Engineer: The target is an (S)-ureidoglycine aminohydrolase cupin domain-containing protein from Sordariomycetes.

Target sequence: MVFETRPRSDVFKVDATPGVPHVWYTEIFGSPATDSIKNPLTAAYLRIDKGPPVSPPVYAFDEAGIVIEGEVNFTDEAGNFATLYKGDTFLIRRGSKMIVSSNRHGVIFKCETQFMGQEIEVKVLGKSNL

Starting minibinder: RRRRRFRAEDEDEDEEEQRQFLLDHLEAMKRRLKRALKRARGGGPEARRRAKQTARNYLQFRRMVQEAFRN

Predicted starting complex, target first:
């Protein structure tokens, strides 16, 4: 098979991220980590509801995507800020330290220059005041 | 083999780092706002519009930071 498809309905049949109940992350397809290739690619959906902002680790790859539903806020370490709505596209370059949130609800489709199956530890900002 | 997914870090160990991290981003946004206001003083309608947008962005993120540390 030389190309793959996934229906949207199958992608949203996932549990919320443990410890981050307002964020869902679903890999769709991409380069398996068992392939020794130079230019990996992973496609994923991310859903984020209203809640505490989250920050993934400093990006070790490039990521481009599009908001397909709702709205998503992005802030980087240089003080850039944007709220993206359905149809808005973005590029996050390696080395970025991002903060991500939504005022209501947001879904993005994104492609990352990374192998599938990599675990991403995120900080949930603001849960720790207790 | 594990699918790639988000998971939370241990929040208690990182609380002071989380606070400083948010404040560093807020400070970066504040510096951008100061520059935008300076350009607006010497600029036309477009510079003023961009300064207003930068101010809205700063105030929105500042509220988020304040909520994160609310007692």
């Amino acid at each position: 098979m030389v190309f793959e498809t996934r229906p949207r309905s199958d992608v949203f049949k996932v549990d919320a991220t443990p410890g981050v109940p307002h964020v869902w992350y679903t890999e769709i397809f991409g380069s398996p980590a068992t392939d020794s290739i130079k230019n990996p690619l992973t496609a994923a959906y991310l859903r984020i509801d209203k809640g505490p902002p989250v920050s993934p680790p400093v990006y070790a790859f490039d990521e481009a995507g599009i908001v397909i539903e709702g709205e998503v806020n992005f802030t980087d370490e240089a003080g850039n800020f944007a709220t993206l709505y359905k149809g808005d596209t973005f590029l996050i370059r390696r080395g970025s330290k991002m903060i991500v949130s939504s005022n209501r609800h947001g879904v993005i489709f994104k492609c990352e220059t990374q192998f599938m199956g990599q675990e991403i530890e995120v900080k949930v900002l603001g849960k720790s005041n207790l | 083999r594990r699918r790639r997914r988000f998971r939370a870090e241990d929040e208690d160990e990182d609380e002071e780092e989380q606070r400083q991290f948010l404040l560093d981003h807020l400070e970066a946004m504040k510096r951008r706002l100061k520059r935008a206001l300076k350009r607006a003083r010497g600029g036309g309608p477009e510079a003023r519009r961009r300064a207003k947008q930068t101010a809205r962005n700063y105030l929105q993120f500042r509220r988020m930071v304040q909520e994160a540390f609310r007692n």

Analyst: All structures and outcomes here come from computer predictions, with nothing measured in an assay.

Engineer: The first trial is E11->N/F61->K. Binder E11 has no steady contact, while F61, in helix 2, packs on target T75 and I99. Would you expect this to loosen the binder's hold?

Analyst: Yes, the predicted hold loosens sharply, and no reliable pose emerges. A charged lysine probably suits that partly nonpolar patch poorly, though E11->N could contribute.

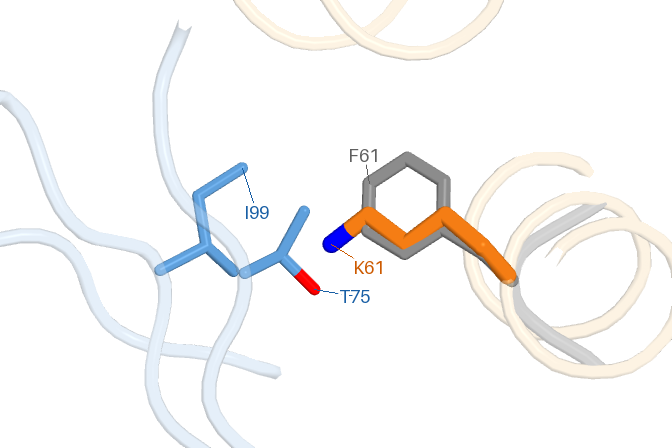
F61->K beside target T75 and I99, with the old side chain gray, the new one orange and target residues blue. Only one of the repeated predictions is pictured each time, with dashes for its possible hydrogen bonds; some don't hold up in repeat predictions, and the text doesn't count them.

Engineer: Next is Q18->E/H25->R/M64->I. In helix 1, Q18 hydrogen-bonds to the target's V124 backbone and touches L125, while H25 bonds to its K97 backbone and lies against D76, E77 and I99. M64, in helix 2, meets target P53. Is binding enhanced?

Analyst: Yes, predicted binding is enhanced, making this the incumbent. R25 bonds to the backbones of target T75, D76 and K97, I64 adds target F81, and E18 keeps only L125. Arginine's reach and multiple hydrogen-bond donors plausibly help, but the three substitutions share the credit.

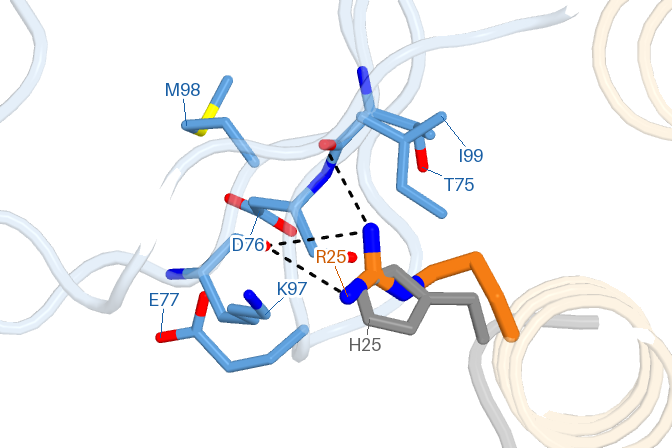
H25->R among target T75, D76, E77, K97 and I99.

Engineer: Give me a call on R7->H/Q60->I/F61->Y: keep, cut, or indifferent? R7 forms salt bridges with target E119 and E121. Q60 hydrogen-bonds to target N73 and T83, and F61 rests on T75, F81 and I99.

Analyst: Cut; predicted binding is much worse, with no dependable pose. Isoleucine cannot make glutamine's side-chain hydrogen bonds, and tyrosine's hydroxyl may crowd the patch. Neither is isolated from R7->H.

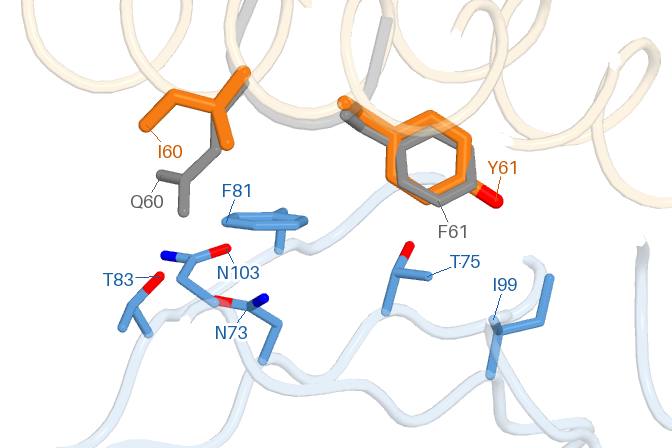
Q60->I/F61->Y near target N73, T75, F81, T83 and I99.

Engineer: R4, in the binder's N-terminal loop, grazes target E119 and I120, and A8 touches target G19. After R4->Q/A8->L, does the binder attach better?

Analyst: No, it is predicted to attach about as before, so the incumbent stays. Q4 hydrogen-bonds to target T17, while L8 finds no steady partner. These contacts appear to count for little.

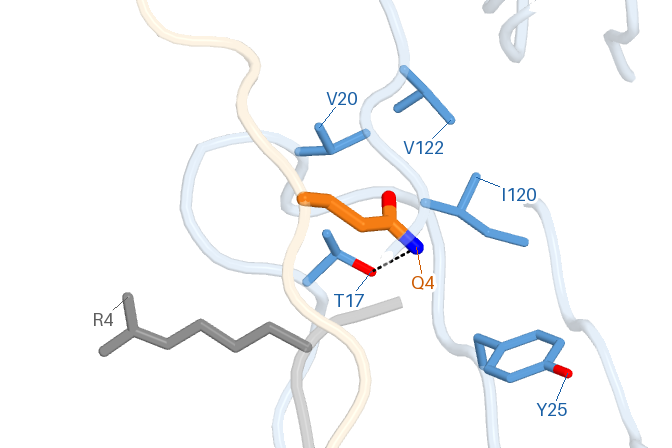
R4->Q near target T17, V20 and Y25.

Engineer: R5 forms salt bridges with target E27 and E112, and R7 with E119 and E121. Both also bond to the target's backbone. Would you expect R5->G/R7->S to loosen the hold?

Analyst: No, the predicted hold is essentially unchanged, and the incumbent stands. The pose shifts and neither new residue keeps steady contact, so those salt bridges look dispensable, perhaps because water competes well for exposed charges.

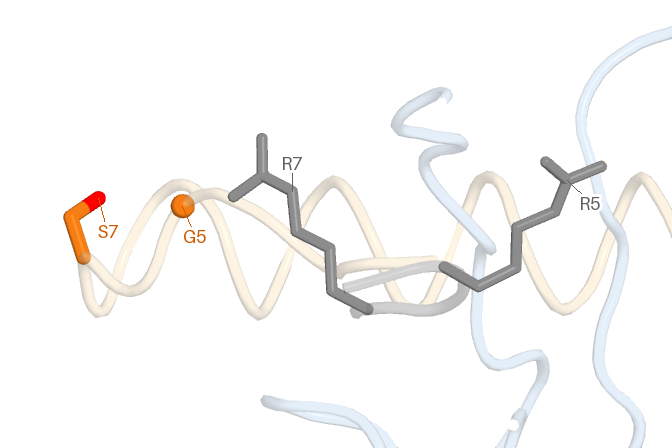
R5->G/R7->S, with no target residue close enough to draw.

Engineer: R5->G/A8->G removes the same R5 side chain, plus the methyl group of A8, which sits by target G19. Is binding enhanced?

Analyst: No, modelled binding is essentially unaltered, and neither is retained. The pose moves again, with G5 making a backbone hydrogen bond to target P18 and G8 losing contact. This end seems to have interchangeable placements.

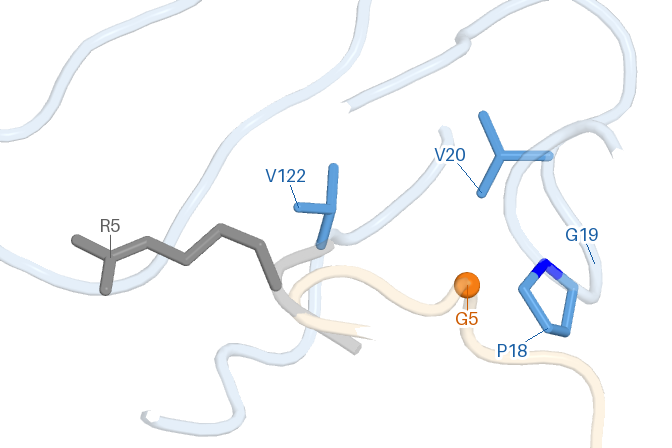
R5->G near target P18, G19 and V20.

Engineer: What is your call on E9->M/E18->K? Binder E9 sits near the like-charged target E121, and E18 packs on target L125.

Analyst: Keep; predicted binding improves, giving a new incumbent. M9 lies against target E121 and K123. K18 packs on V124 and L125 and restores the hydrogen bond to the V124 backbone. Lysine can donate to a carbonyl where glutamate cannot, and methionine removes a likely repulsion, so either may be responsible.

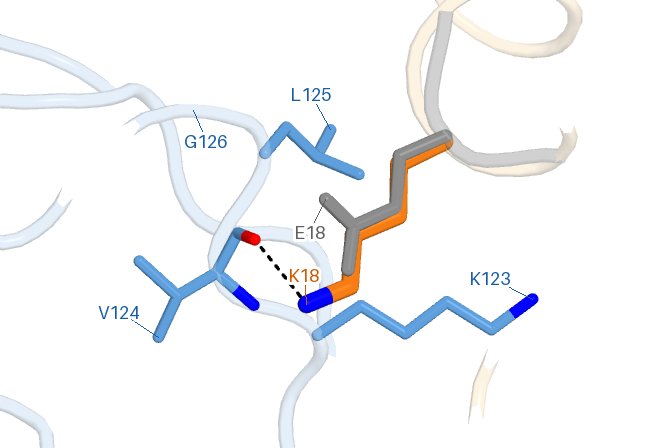
E18->K beside target K123, V124, L125 and G126.

Engineer: Binder R1 has no regular partner, and E15 only brushes target K127. Does R1->L/E15->D attach better?

Analyst: No, about as before in the prediction, so we stay with the incumbent. L1 touches target R6, D15 has no steady contact, and binder R4 gains a salt bridge with target E27. Again, extra N-terminal contacts bring no evident benefit.

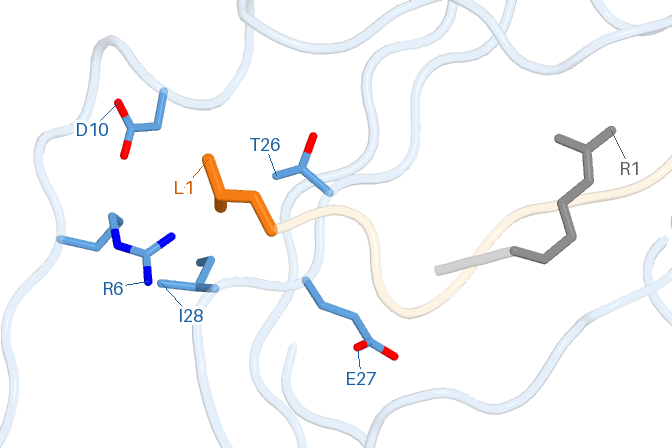
R1->L near target R6, D10 and E27.

Engineer: Would R1->T/F6->Q/M29->A loosen the hold? R1 is free, F6 packs on target V23 and V122, and M29, in helix 1, covers target G79 and F81.

Analyst: Yes, the predicted hold is far looser, and the binder has no convincing placement. Glutamine puts a polar group against two valines, while alanine strips away most of the side chain at 29. Either loss of nonpolar packing could explain it.

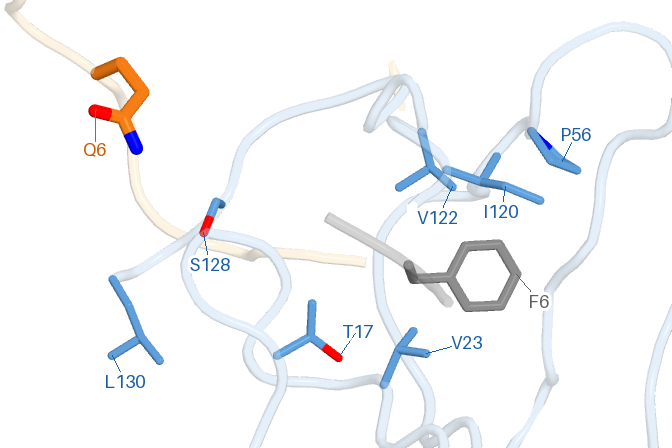
F6->Q near target T17, V23, I120 and V122.

Engineer: Is binding enhanced by R4->K/F6->L? R4 skims target T17, Y25 and E119, and F6 sits on those two valines.

Analyst: No, computed binding is essentially unaltered, leaving the incumbent in place. K4 bonds to the target's A16 backbone, and L6 packs on T17, V23, Y25, I120 and V122. An aromatic ring seems unnecessary here.

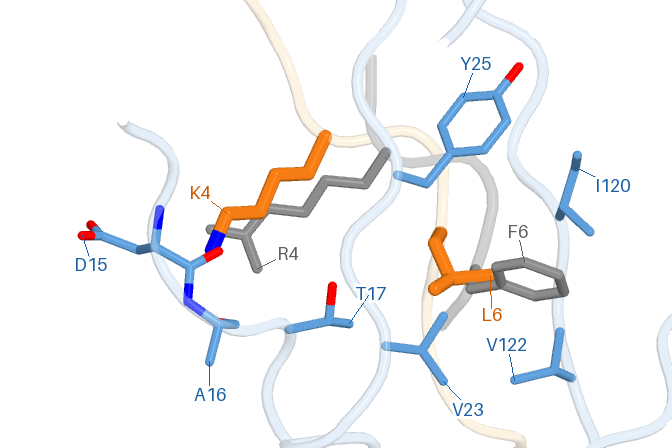
R4->K/F6->L near target A16, T17, V23, Y25, I120 and V122.

Engineer: Keep, cut, or indifferent on A8->M/M29->G/R32->E? A8 lightly meets target P18 and G19, and M29 covers G79 and F81. R32 hydrogen-bonds to target N80 and the A78 backbone.

Analyst: Cut; predicted binding worsens greatly. M8 has no steady contact, G29 hardly reaches target G79, and E32 loses both hydrogen bonds. Glycine also tends to destabilize helices. Since position 8 tolerates other substitutions, I suspect 29 and 32.

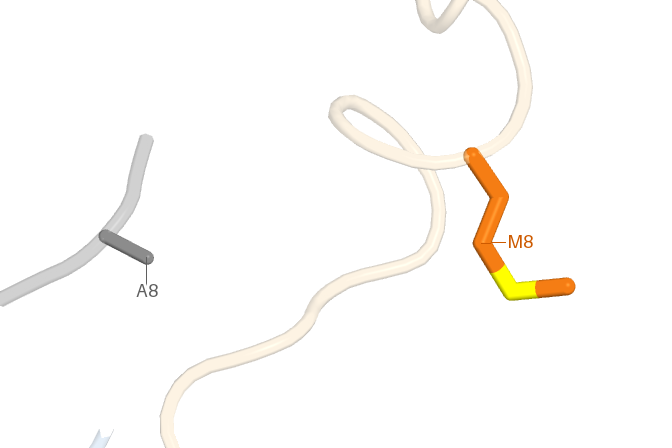
A8->M, with no target residue within drawing range.

Engineer: After F6->M/R32->Q/A68->E, does the binder attach better? F6 contacts target V23 and V122, R32 bonds to A78 and N80, and A68 lies at the edge of P53 and L125 through K127.

Analyst: No, it is predicted to attach far less well, without a trustworthy pose. Glutamine may be too short to replace arginine's bonds, and glutamate adds bulk and charge near target P53 and L125. The individual effects remain unresolved.

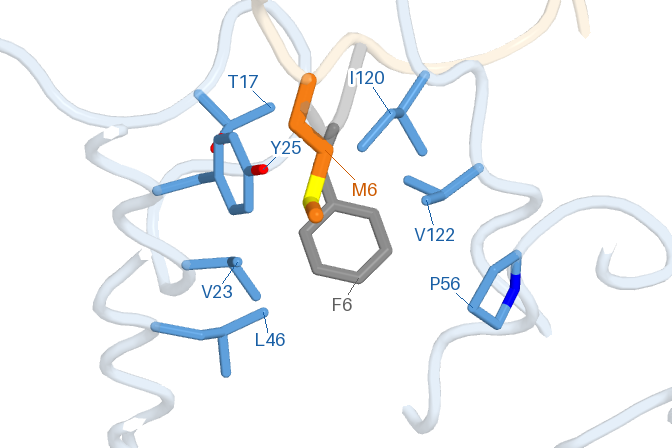
F6->M near target V23, Y25, L46, I120 and V122.

Engineer: R5 now pairs with target E63 and E112, while R25 bonds to the backbones of target T75, D76 and K97. Would you expect R5->M/R25->M to loosen the hold?

Analyst: Yes, the modelled hold loosens greatly. M5 touches only target Y25. M25 still packs on target T75, D76, E77 and I99, but the backbone hydrogen bonds vanish. Because R5 is replaceable in earlier trials, the bonds from position 25 probably matter most, and filling the space is not enough.

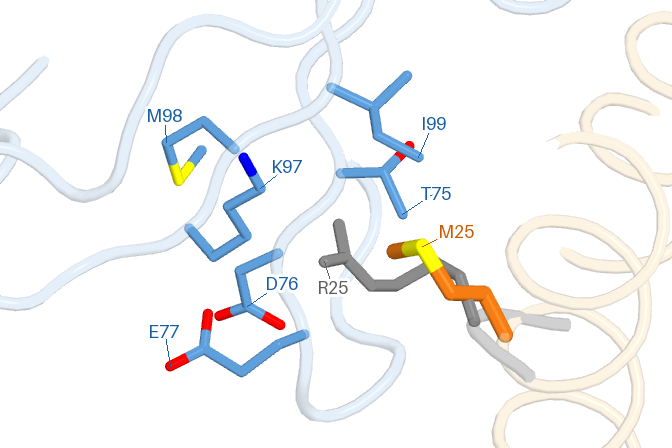
R25->M among target T75, D76, E77, K97 and I99.

Engineer: Is binding enhanced by A8->M/E13->R/M29->K? A8 grazes target P18 and G19, E13 has no steady partner, and M29 lies over G79 and F81.

Analyst: No, predicted binding is greatly diminished, and no pose is credible. Lysine resembles methionine in length, but its charge may be unwelcome on that nonpolar surface. The other two substitutions cannot be excluded.

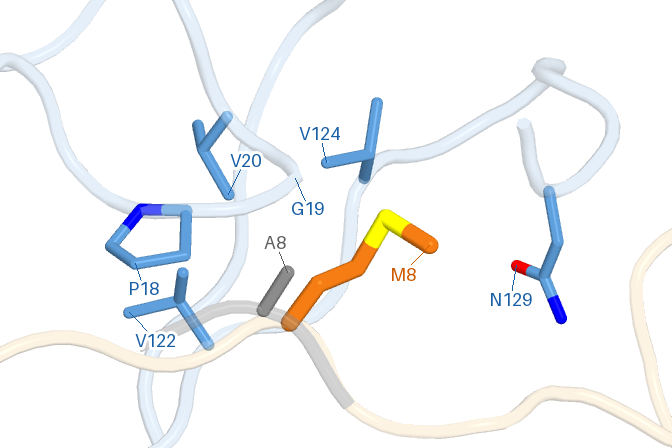
A8->M near target P18, G19 and V20.

Engineer: Give me a call on F21->L/M29->V. F21, in helix 1, contacts target S55, K97, I99 and L125, and M29 contacts G79 and F81.

Analyst: Keep; predicted binding improves, and this becomes the incumbent. L21 retains target I99 and L125, V29 retains only G79, and binder F61 loses I99. The contacts alone don't explain the gain. Compact hydrophobic side chains may seat the helix better, which would fit valine faring better than the alanine, glycine and lysine variants, though all come with other substitutions.

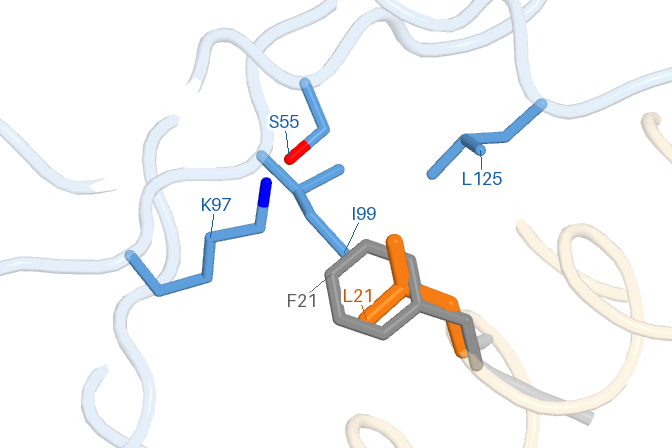
F21->L beside target S55, K97, I99 and L125.

Engineer: R25 makes its backbone bonds to target T75, D76 and K97, and N57, in helix 2, packs on target F81 and bonds to its backbone. Does R25->K/N57->P attach better?

Analyst: No, predicted attachment is much poorer, with no settled pose. Lysine keeps the charge but lacks arginine's broad array of donors. Proline removes asparagine's hydrogen bond and may distort the helix, so either could be at fault.

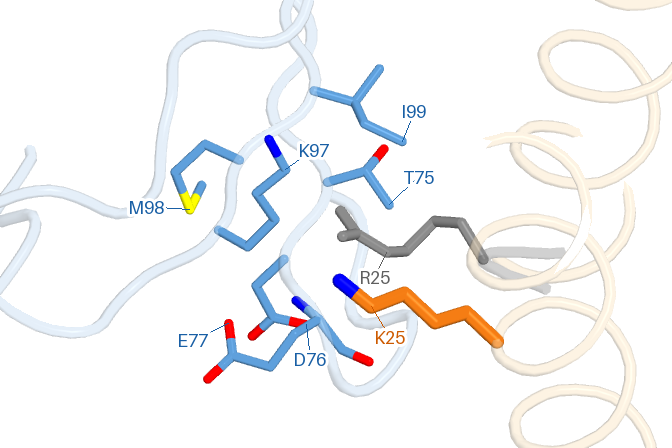
R25->K among target T75, D76, E77, K97 and I99.

Engineer: Which design is best overall?

Analyst: The incumbent carrying E9->M/Q18->K/F21->L/H25->R/M29->V/M64->I. It is predicted to bind far better than the start, with a confidently modelled interface.

Final sequence: RRRRRFRAMDEDEDEEEKRQLLLDRLEAVKRRLKRALKRARGGGPEARRRAKQTARNYLQFRRIVQEAFRN

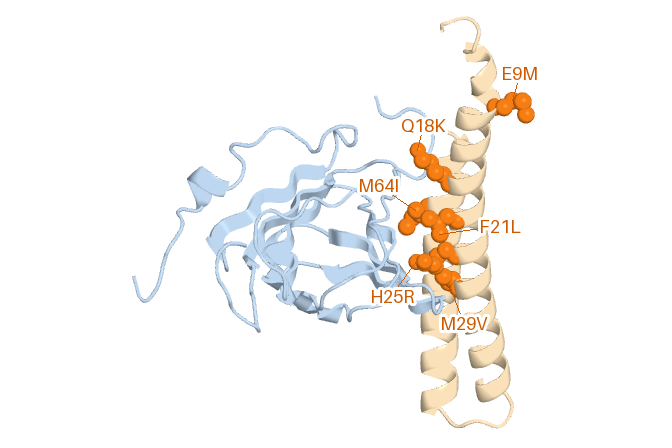
The whole final complex, with the target pale blue, the binder pale orange and side chains that differ from the start as orange spheres.

Engineer: What does this target want from a binder?

Analyst: On helix 1, the predictions favor arginine at 25, bonding to the target's T75, D76 and K97 backbones, and at 32, bonding to A78 and N80. They favor K18, L21 and L22 around target L125, and a compact hydrophobic residue such as valine at 29, over G79. On helix 2, they favor hydrogen-bonding N57 and Q60 with nonpolar F61 and I64, all gathered around target F81.

The binder's N-terminal contacts vary and are absent from the final interface, so they look like a poor investment. The predictions argue against replacing R25 or R32, putting charge at 29 or 61, shrinking 29 to alanine or glycine, and placing proline at 57, although each warning rests on combined substitutions.